Mutations in a nanobody against a bacterial lytic transglycosylase

A lone glutamate stood out in the site on this bacterial lytic transglycosylase, an acidic side chain among neutral and basic ones. The binder was a nanobody, numbered sequentially along its chain, as was the target. All structures and binding effects described here came from computation, not measurement.

Target: MTEIAFGKKVSAAFKDKVITICDELGCDASFLMACMAFETGERFRSNTVNKVSGATGLIQFMPSTAKGLGTTTGKLAAMTEVGQLDYVAQYFKPQKGRLKTLSDVYMAILWPAAVGKAEAFVMFKVPTVQYKQNKGLDSNKDGTVTKGEAAARVQNKLTRGLSDTFRG

Starting nanobody: EVQLLESGGGEVQPGGSLRLSCAASGFLVRDDIMSWYRQAPGKQREWVSHINFLGQTHYAESVKGRFTISRDNAKNTLYLQMSSLRAEDTAVYYCARVFPGKVGDSIVWGQGTLVTVKP

Folding the sequences together gives this model.
């Protein structure tokens, strides 16, 4: 039986579908689980909503992203968790074969320009608007947000999800 | 390697038509959000149109009803059919591959093709 990060937190059907999706993408299923854990506060709910941005669901689909996938955030929130994974799969499809690391999976969600870049790749820096809006990701407070810094929060989720408490 | 190569630009009189093509390699156009942008002399590059995974199309107000975006999945090619052309449509037209993200989209650009509408 394959064990994945946070496998004990989700249904068998959800787990099996994540494994299937990630096999098709060439991606480690634990990486996607860690990202979804980060985005949903480890609740893995289809109706997880950021009330400020409108970001919704397992990977926090932005309203414009939902539209591009042929749906809406409202419809996404109304799906079962297993059903919403169809849209997670469609979202990642253009990145097939490029999701080599945990940080690549997270960058595909956050800022796709950084997929395939080195961990030191500078995403945002002072004094840009993007840096000001994403300042909280600057973990070493050096005035830049690198791919590695942005992904650090998700690394903590991966480590936690692989613990005996949550792996399954 | 991802590449986008635009063609079909040229000179036309007002009211004329052109079809722009964008040959894509290194990925399948059917799997992505594909867009056309344009940049007039001295102006910022602006969005013109896009087509998504489902074949749904959207247009800037300035071109709606005159321009049609389409794709040919077998040829891996994106098109922009331009009709009723006006002087203000004069620009370099860029094909673009768009990756949506939470903090911003990532865009891969072609080299561009010049469209000149004579006054």
């Amino acid at each position: 039986m394959t064990e994945i990060a946070f496998g004990k937190k989700v249904s068998a059907a959800f787990k099996d579908k994540v494994i299937t999706i990630c096999d098709e993408l060439g991606c480690d299923a634990s990486f996607l689980m860690a990202c979804m854990a980060f985005e949903t506060g480890e609740r893995f709910r289809s109706n997880t909503v950021n009330k400020v941005s409108g970001a919704t669901g397992l990977i926090q689909f932005m309203p414009s992203t939902a539209k591009g996938l042929g749906t809406t955030t409202g419809k996404l929130a109304a799906m079962t968790e297993v059903g919403q994974l169809d849209y997670v799969a469609q979202y990642f499809k253009p990145q097939k074969g490029r999701l080599k690391t945990l940080s690549d999976v997270y960058m595909a969600i956050l800022w796709p320009a950084a997929v395939g870049k080195a961990e030191a790749f500078v995403m945002f820096k002072v004094p840009t608007v993007q840096y000001k809006q994403n300042k909280g990701l600057d973990s070493n407070k050096d005035g830049t947000v690198t791919k590695g810094e942005a992904a650090a929060r998700v690394q903590n989720k991966l480590t936690r999800g692989l613990s005996d408490t949550f792996r399954g | 390697e991802v590449q986008l190569l635009e063609s079909g630009g040229g000179e036309v009189q007002p009211g004329g038509s052109l079809r722009l093509s964008c040959a894509a390699s290194g990925f399948l156009v059917r799997d992505d959000i594909m867009s056309w942008y344009r940049q007039a002399p001295g102006k910022q590059r602006e969005w013109v149109s896009h087509i998504n995974f489902l074949g749904q199309t959207h247009y800037a107000e300035s071109v709606k009803g005159r321009f049609t975006i389409s794709r040919d999945n077998a040829k891996n090619t994106l098109y922009l059919q331009m009709s009723s052309l006006r002087a203000e449509d004069t620009a370099v037209y860029y094909c673009a591959r768009v990756f949506p993200g939470k903090v911003g989209d990532s865009i891969v650009w072609g080299q561009g093709t010049l469209v000149t509408v004579k006054p």

In the starting model that glutamate, E39, formed a salt bridge with K102 in the nanobody's CDR3, while CDR1 lay against target K93 and P94, and CDR2 ran along target K67 to G70. Each candidate was built on the running best, initially this starting design. Mutated positions always belong to the nanobody, and the residues they touched to the target.

1. G104Y+D105P altered CDR3, where G104 grazed target L110, W111 and P112 and D105 had no lasting contact. Under these mutations, predicted affinity moved downward, and the starting design stayed. No reliable bound arrangement emerged. Either the bulky tyrosine or the restrictive proline could have disturbed the loop.

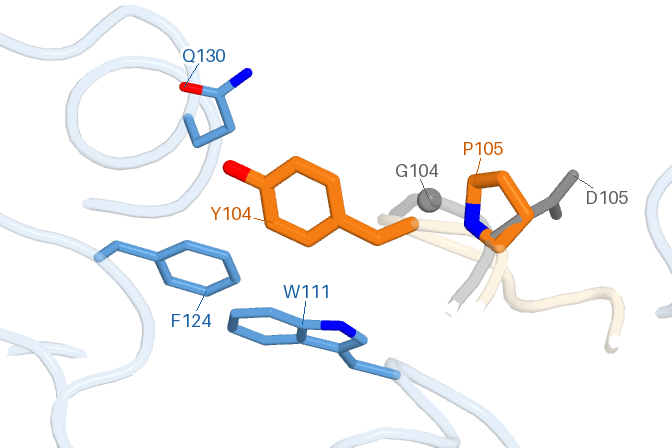
G104Y+D105P near target W111, F124 and Q130, with old side chains gray, new ones orange and target residues blue. Dashes in these pictures mark polar contacts in a single prediction; a bond that most other predictions lack is treated as absent in the text.

2. I33F replaced a CDR1 isoleucine that made no consistent contact. With it engineered in, the target was predicted to find the nanobody a tighter partner, and this became the running best. F33 rested on target G68. Glycine leaves its backbone exposed, and the longer, flat side chain probably covered surface that isoleucine could not reach.

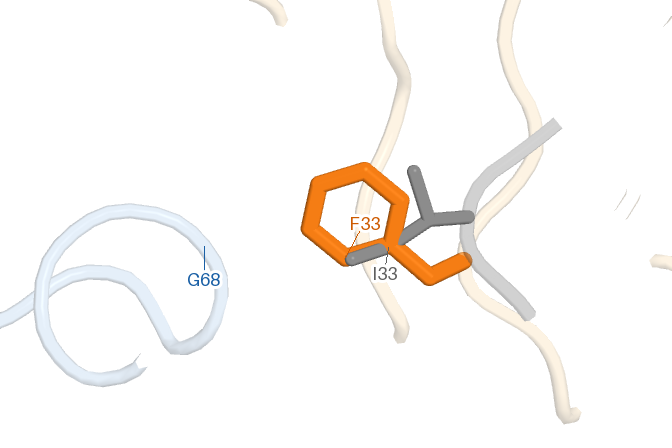
I33F beside target G68.

3. F99W enlarged a CDR3 ring that lay against target P94, Q95 and P112. Predicted binding dropped sharply, so F99 stayed. The candidate could not be placed with confidence, which suggested that the space by the two prolines was too confined for an indole.

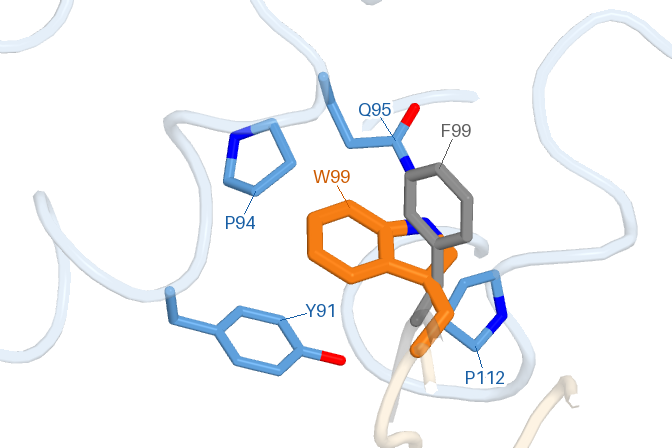
F99W with target Y91, P94, Q95 and P112.

4. Q56N+G101I changed a CDR2 glutamine hydrogen-bonded to the backbone of target G70, and a CDR3 glycine that brushed Y91, I109, L110 and P112. The pair underperformed the running best by a wide predicted margin and was dropped. Its binding geometry was uncertain. Isoleucine may have crowded a close approach, or the shorter asparagine may have fallen short of G70.

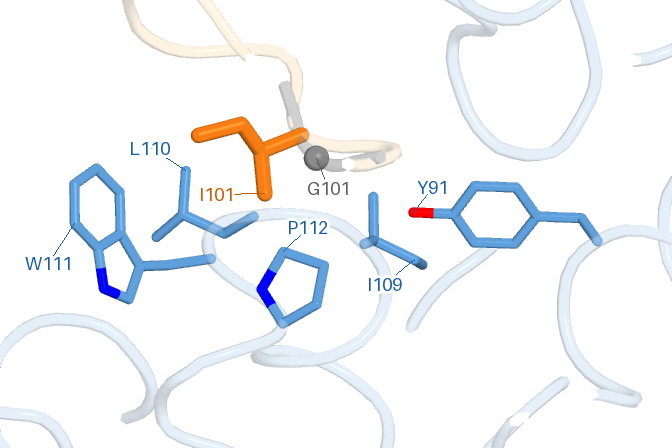
G101I among target Y91, I109, L110, W111 and P112.

5. D31M+G104D replaced the CDR1 aspartate salt-bridged to target K93, along with the glycine skimming L110 to P112. This candidate was expected to associate far less readily than the running best and was set aside. It gave no dependable complex. Losing the charge pair and crowding position 104 were both plausible causes.

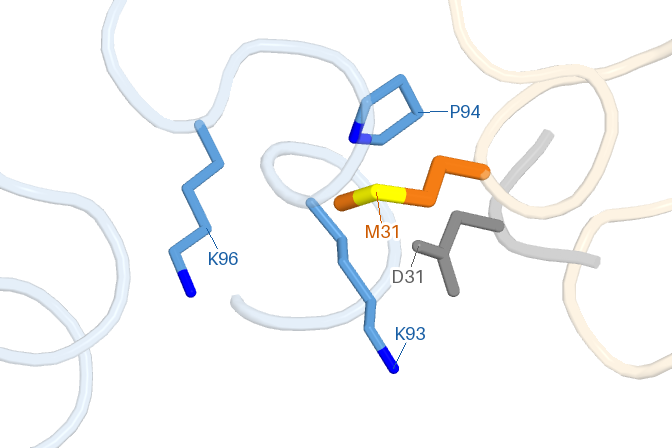
D31M near target K93, P94 and K96.

6. G104K changed only that glycine beside target L110, W111 and P112. Computed affinity moved steeply downward, and G104 was retained. Again no convincing pose emerged, but here the cause lay at a single position. The loop probably needed either the small size of glycine or its unusual backbone freedom.

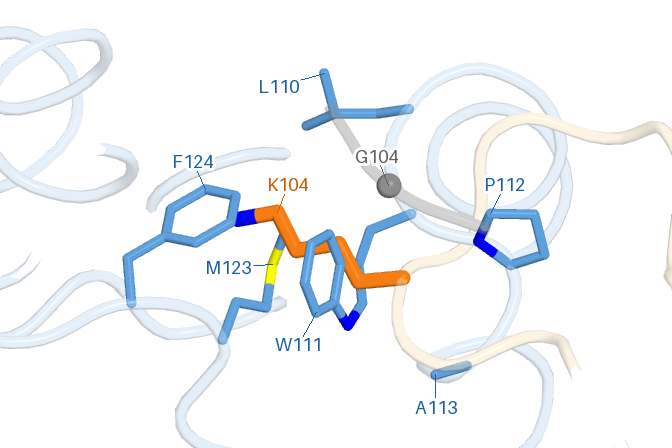
G104K laid onto the earlier design's pose, near target L110, W111, P112 and F124.

7. R97S shortened a CDR3 arginine that only brushed target P94. The target was predicted to find this a much looser partner, so R97 stayed. The nanobody had no well-defined placement. So faint a contact did not explain the loss; perhaps arginine helped support the loop.

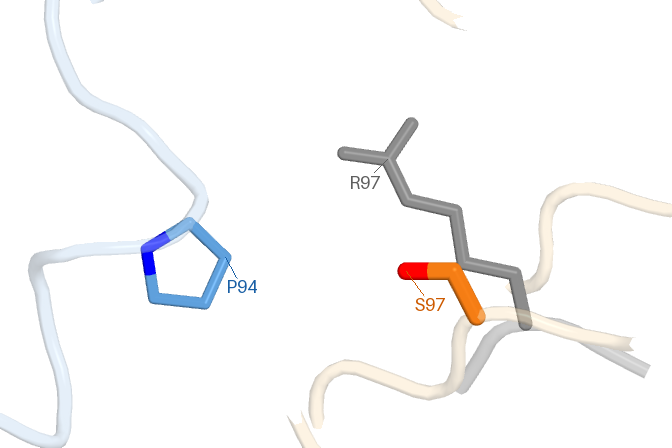
R97S beside target P94.

8. F33Q+K102V replaced the ring on target G68 and the lysine that paired with E39, lay against M62, I109 and L110, and made backbone hydrogen bonds to the latter two. Modelled binding fell heavily, and neither mutation was kept. No trustworthy pose remained. Valine could not supply the salt bridge, a likely cost, though losing the ring may also have mattered.

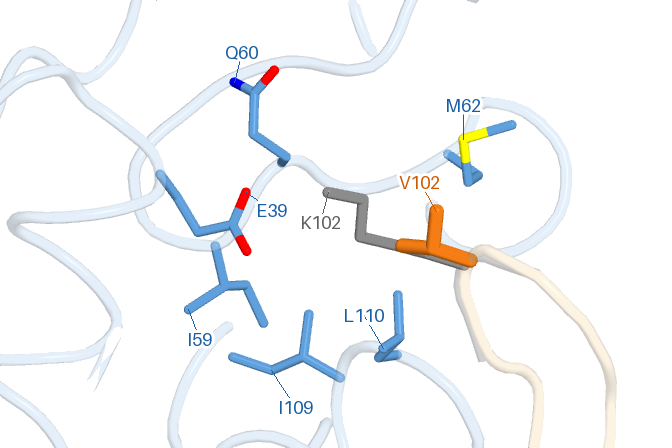
K102V with target E39, Q60, M62, I109 and L110.

9. N52M+G104V changed a CDR2 asparagine hydrogen-bonded to the backbone of target G68, plus the glycine next to L110 to P112. In the prediction, the pair greatly underperformed the running best and was discarded. Its contacts could not be assigned. The result fitted a need for glycine at 104, without separating that from the effect of N52M.

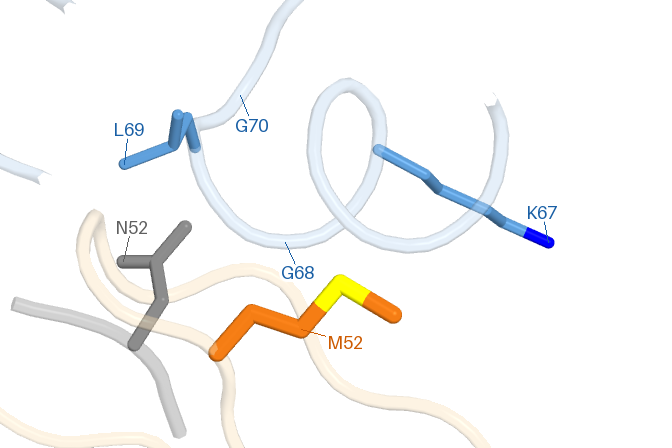
N52M alongside target K67, G68, L69 and G70.

10. P100F+V103L altered CDR3, where P100 touched target T65 and V103 sat against L110, W111 and F124. The candidate was predicted to associate far more readily and became the running best. F100 added G68 to its contacts and L103 added N134, while their backbone hydrogen bonds to Y91 and L110 persisted. Nanobody N52 lost its hold on G68. Fuller hydrophobic packing probably outweighed that loss, although neither mutation could be credited alone.

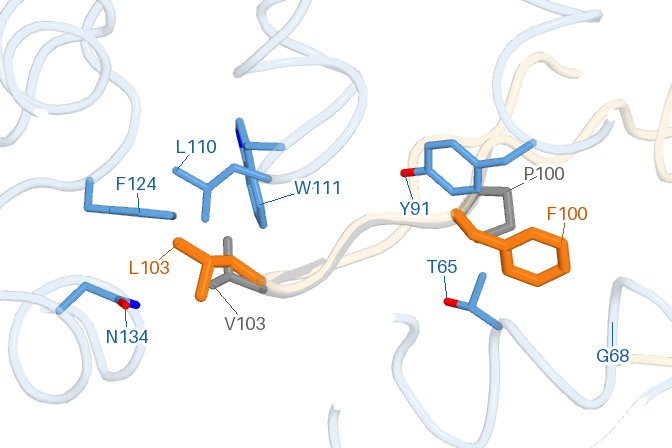
P100F+V103L with target T65, G68, Y91, L110, W111, F124 and N134.

11. F99I+F100H replaced adjacent rings, the first against target P94, Q95 and P112, the second against T65 and G68. Under this pair, predicted affinity moved far downward, and both phenylalanines stayed. I99 no longer reached Q95, and H100 lost G68 while keeping the backbone bond to Y91. The smaller side chains apparently covered less of the site.

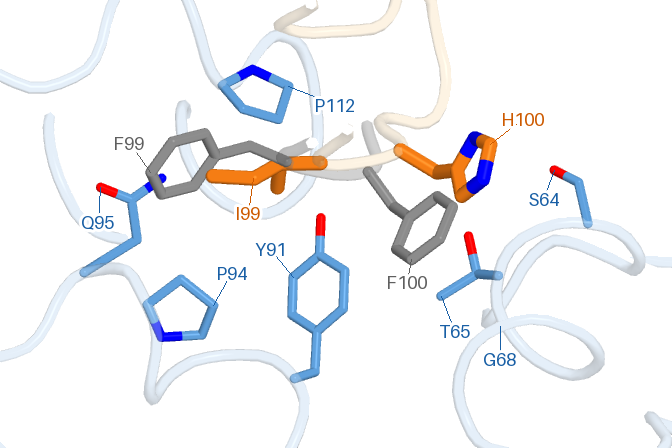
F99I+F100H with target T65, G68, Y91, P94, Q95 and P112.

12. D31Q+F100L changed the aspartate paired with target K93 and the ring over T65 and G68. The target was expected to find this nanobody a looser partner, and it was not carried forward. Q31 touched K93 without a salt bridge, and L100 lost G68, although nanobody N52 regained its hydrogen bond there. That bond seemingly could not offset the missing charge and ring.

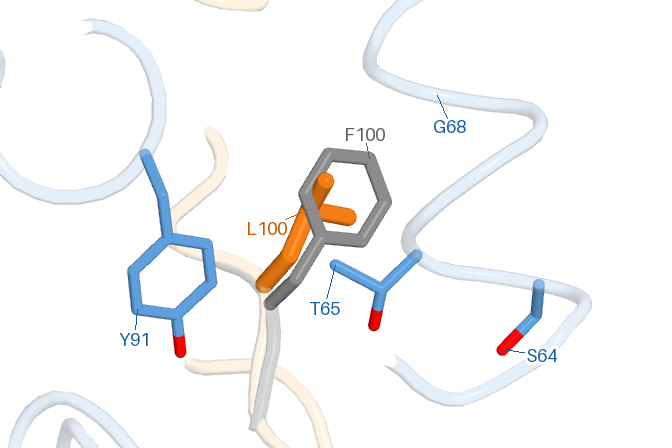
F100L near target S64, T65, G68 and Y91.

13. L54Q+F99E replaced a CDR2 leucine that grazed target L69 and G70, and the ring against P94, Q95 and P112. Predicted binding dropped, leaving the running best unchanged. Q54 hydrogen-bonded to the L69 backbone, but E99 kept only P112. Despite some new packing elsewhere, nanobody D31 lost its salt bridge and K102 lost contact with target M62 and I109. A carboxylate probably suited the nonpolar proline surface poorly.

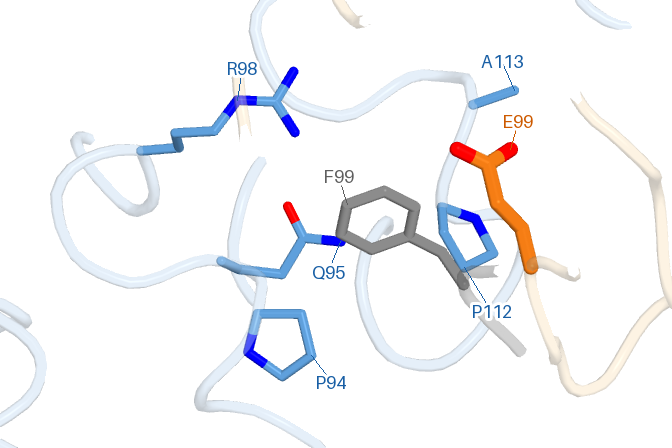
F99E with target P94, Q95, R98, P112 and A113.

14. F33M+L103T changed the ring on target G68 and the leucine against L110, W111, F124 and N134. The pair ranked far below the running best in predicted binding and was dropped. M33 still touched G68, T103 traded N134 for Q130 and added a hydrogen bond to the L110 backbone, and nanobody N52 bonded to G68 again. These contacts did not readily explain so large a loss, though threonine may have been too small and polar for its aromatic neighbors.

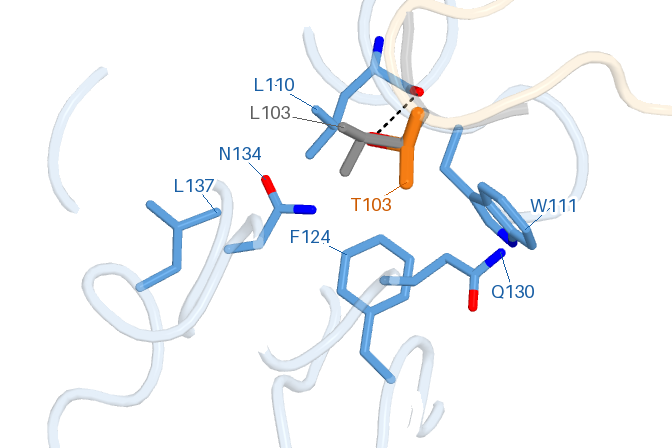
L103T among target L110, W111, F124, Q130 and N134.

15. R97T replaced the arginine that by now hydrogen-bonded to the backbone of target P94. The candidate was computed to associate less readily, so R97 remained. T97 made no persistent contact, and the salt bridge from nanobody D31 to K93 also disappeared. Together with R97S, this suggested that the long arginine helped organize this part of the interface.

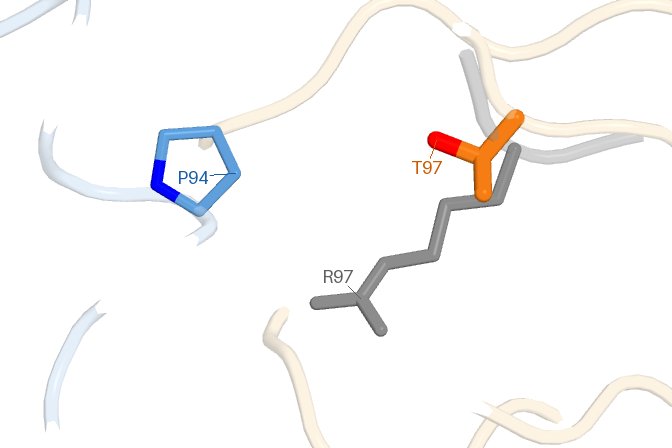
R97T beside target P94.

16. F99I+L103M changed the ring on target P94, Q95 and P112 and the leucine against L110, W111, F124 and N134. Modelled affinity moved downward, and neither mutation was kept. M103 preserved leucine's contacts, but I99 again lost Q95, and nanobody F53 left target Q90. Since candidate 11 shared F99I and fared worse, L103M appeared easier to accommodate than F100H.

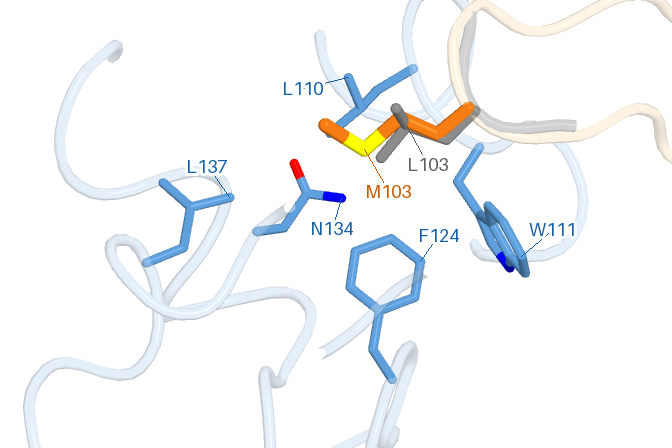
L103M among target L110, W111, F124, N134 and L137.

17. D32N+S106Y replaced a CDR1 aspartate resting on target P94 and a CDR3 serine against P112 and A113. The target was predicted to find this a tighter partner, and it became the running best. Both new residues kept the same partners, so the contacts left the gain unexplained. Tyrosine may have covered its nonpolar patch more fully, or a neutral amide may have sat more comfortably on P94.

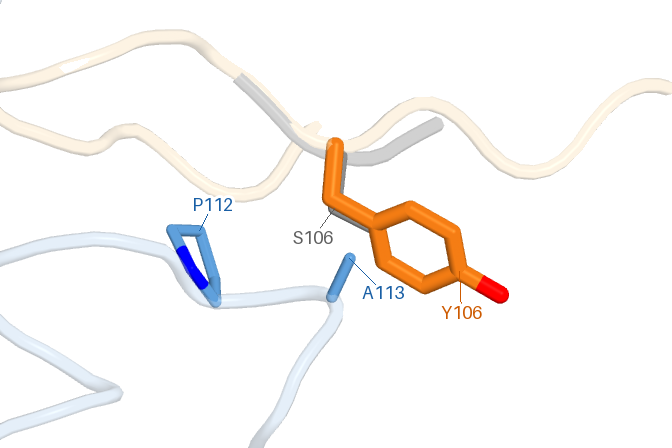
S106Y beside target P112 and A113.

18. F53L replaced a CDR2 ring that at this stage lay against target Q90 and P94. Predicted binding rose, and the mutation was kept. L53 touched Q90 and K93, while nanobody H50 and N52 both gained hydrogen bonds to the backbone of target G68. The smaller side chain probably let CDR2 settle closer.

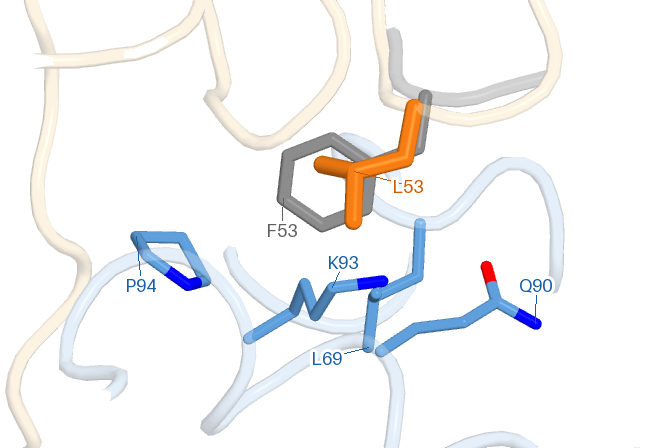
F53L with target L69, Q90, K93 and P94.

Candidate 18 was the best overall, carrying D32N+I33F+F53L+P100F+V103L+S106Y. It ranked far above the start in predicted binding, and its interface was modelled with confidence.

Final nanobody: EVQLLESGGGEVQPGGSLRLSCAASGFLVRDNFMSWYRQAPGKQREWVSHINLLGQTHYAESVKGRFTISRDNAKNTLYLQMSSLRAEDTAVYYCARVFFGKLGDYIVWGQGTLVTVKP

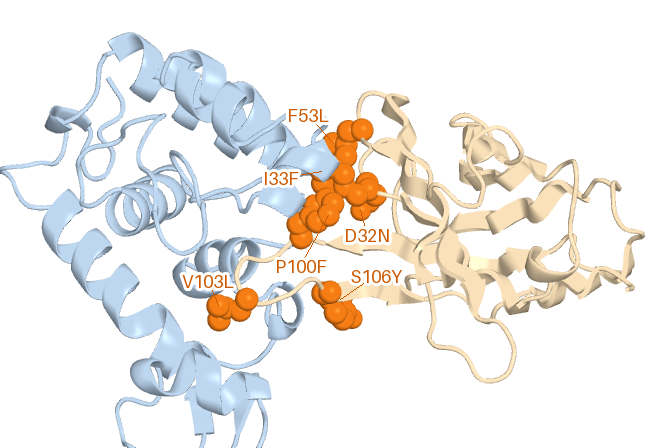
The whole final complex, with the target pale blue, the nanobody pale orange and side chains that differ from the start as orange spheres.

For this target, the predictions favored a CDR3 that offered K102 to target E39, made backbone hydrogen bonds to Y91, I109 and L110, and surrounded these with well-fitted hydrophobic side chains. That meant phenylalanine at 99 against target P94 and P112, phenylalanine at 100 over T65 and G68, and leucine at 103 against W111 and F124. Around that core they favored arginine at 97, an aromatic ring at 33, which ended up against target L69 and P94, and leucine at 53, with H50 and N52 bonding to target G68. The best design also had an acid at 31 facing target K93, asparagine at 32 and tyrosine at 106, although these preferences, like those at 100, 102 and 103, rested on paired mutations.

The predictions disfavored a side chain at 104, and possibly at 101, as well as a short residue at 97. Every candidate that replaced F99 or put a polar residue at 100 or 103 also ranked lower, and an added hydrogen bond was no assurance of better predicted binding when hydrophobic packing was given up alongside it.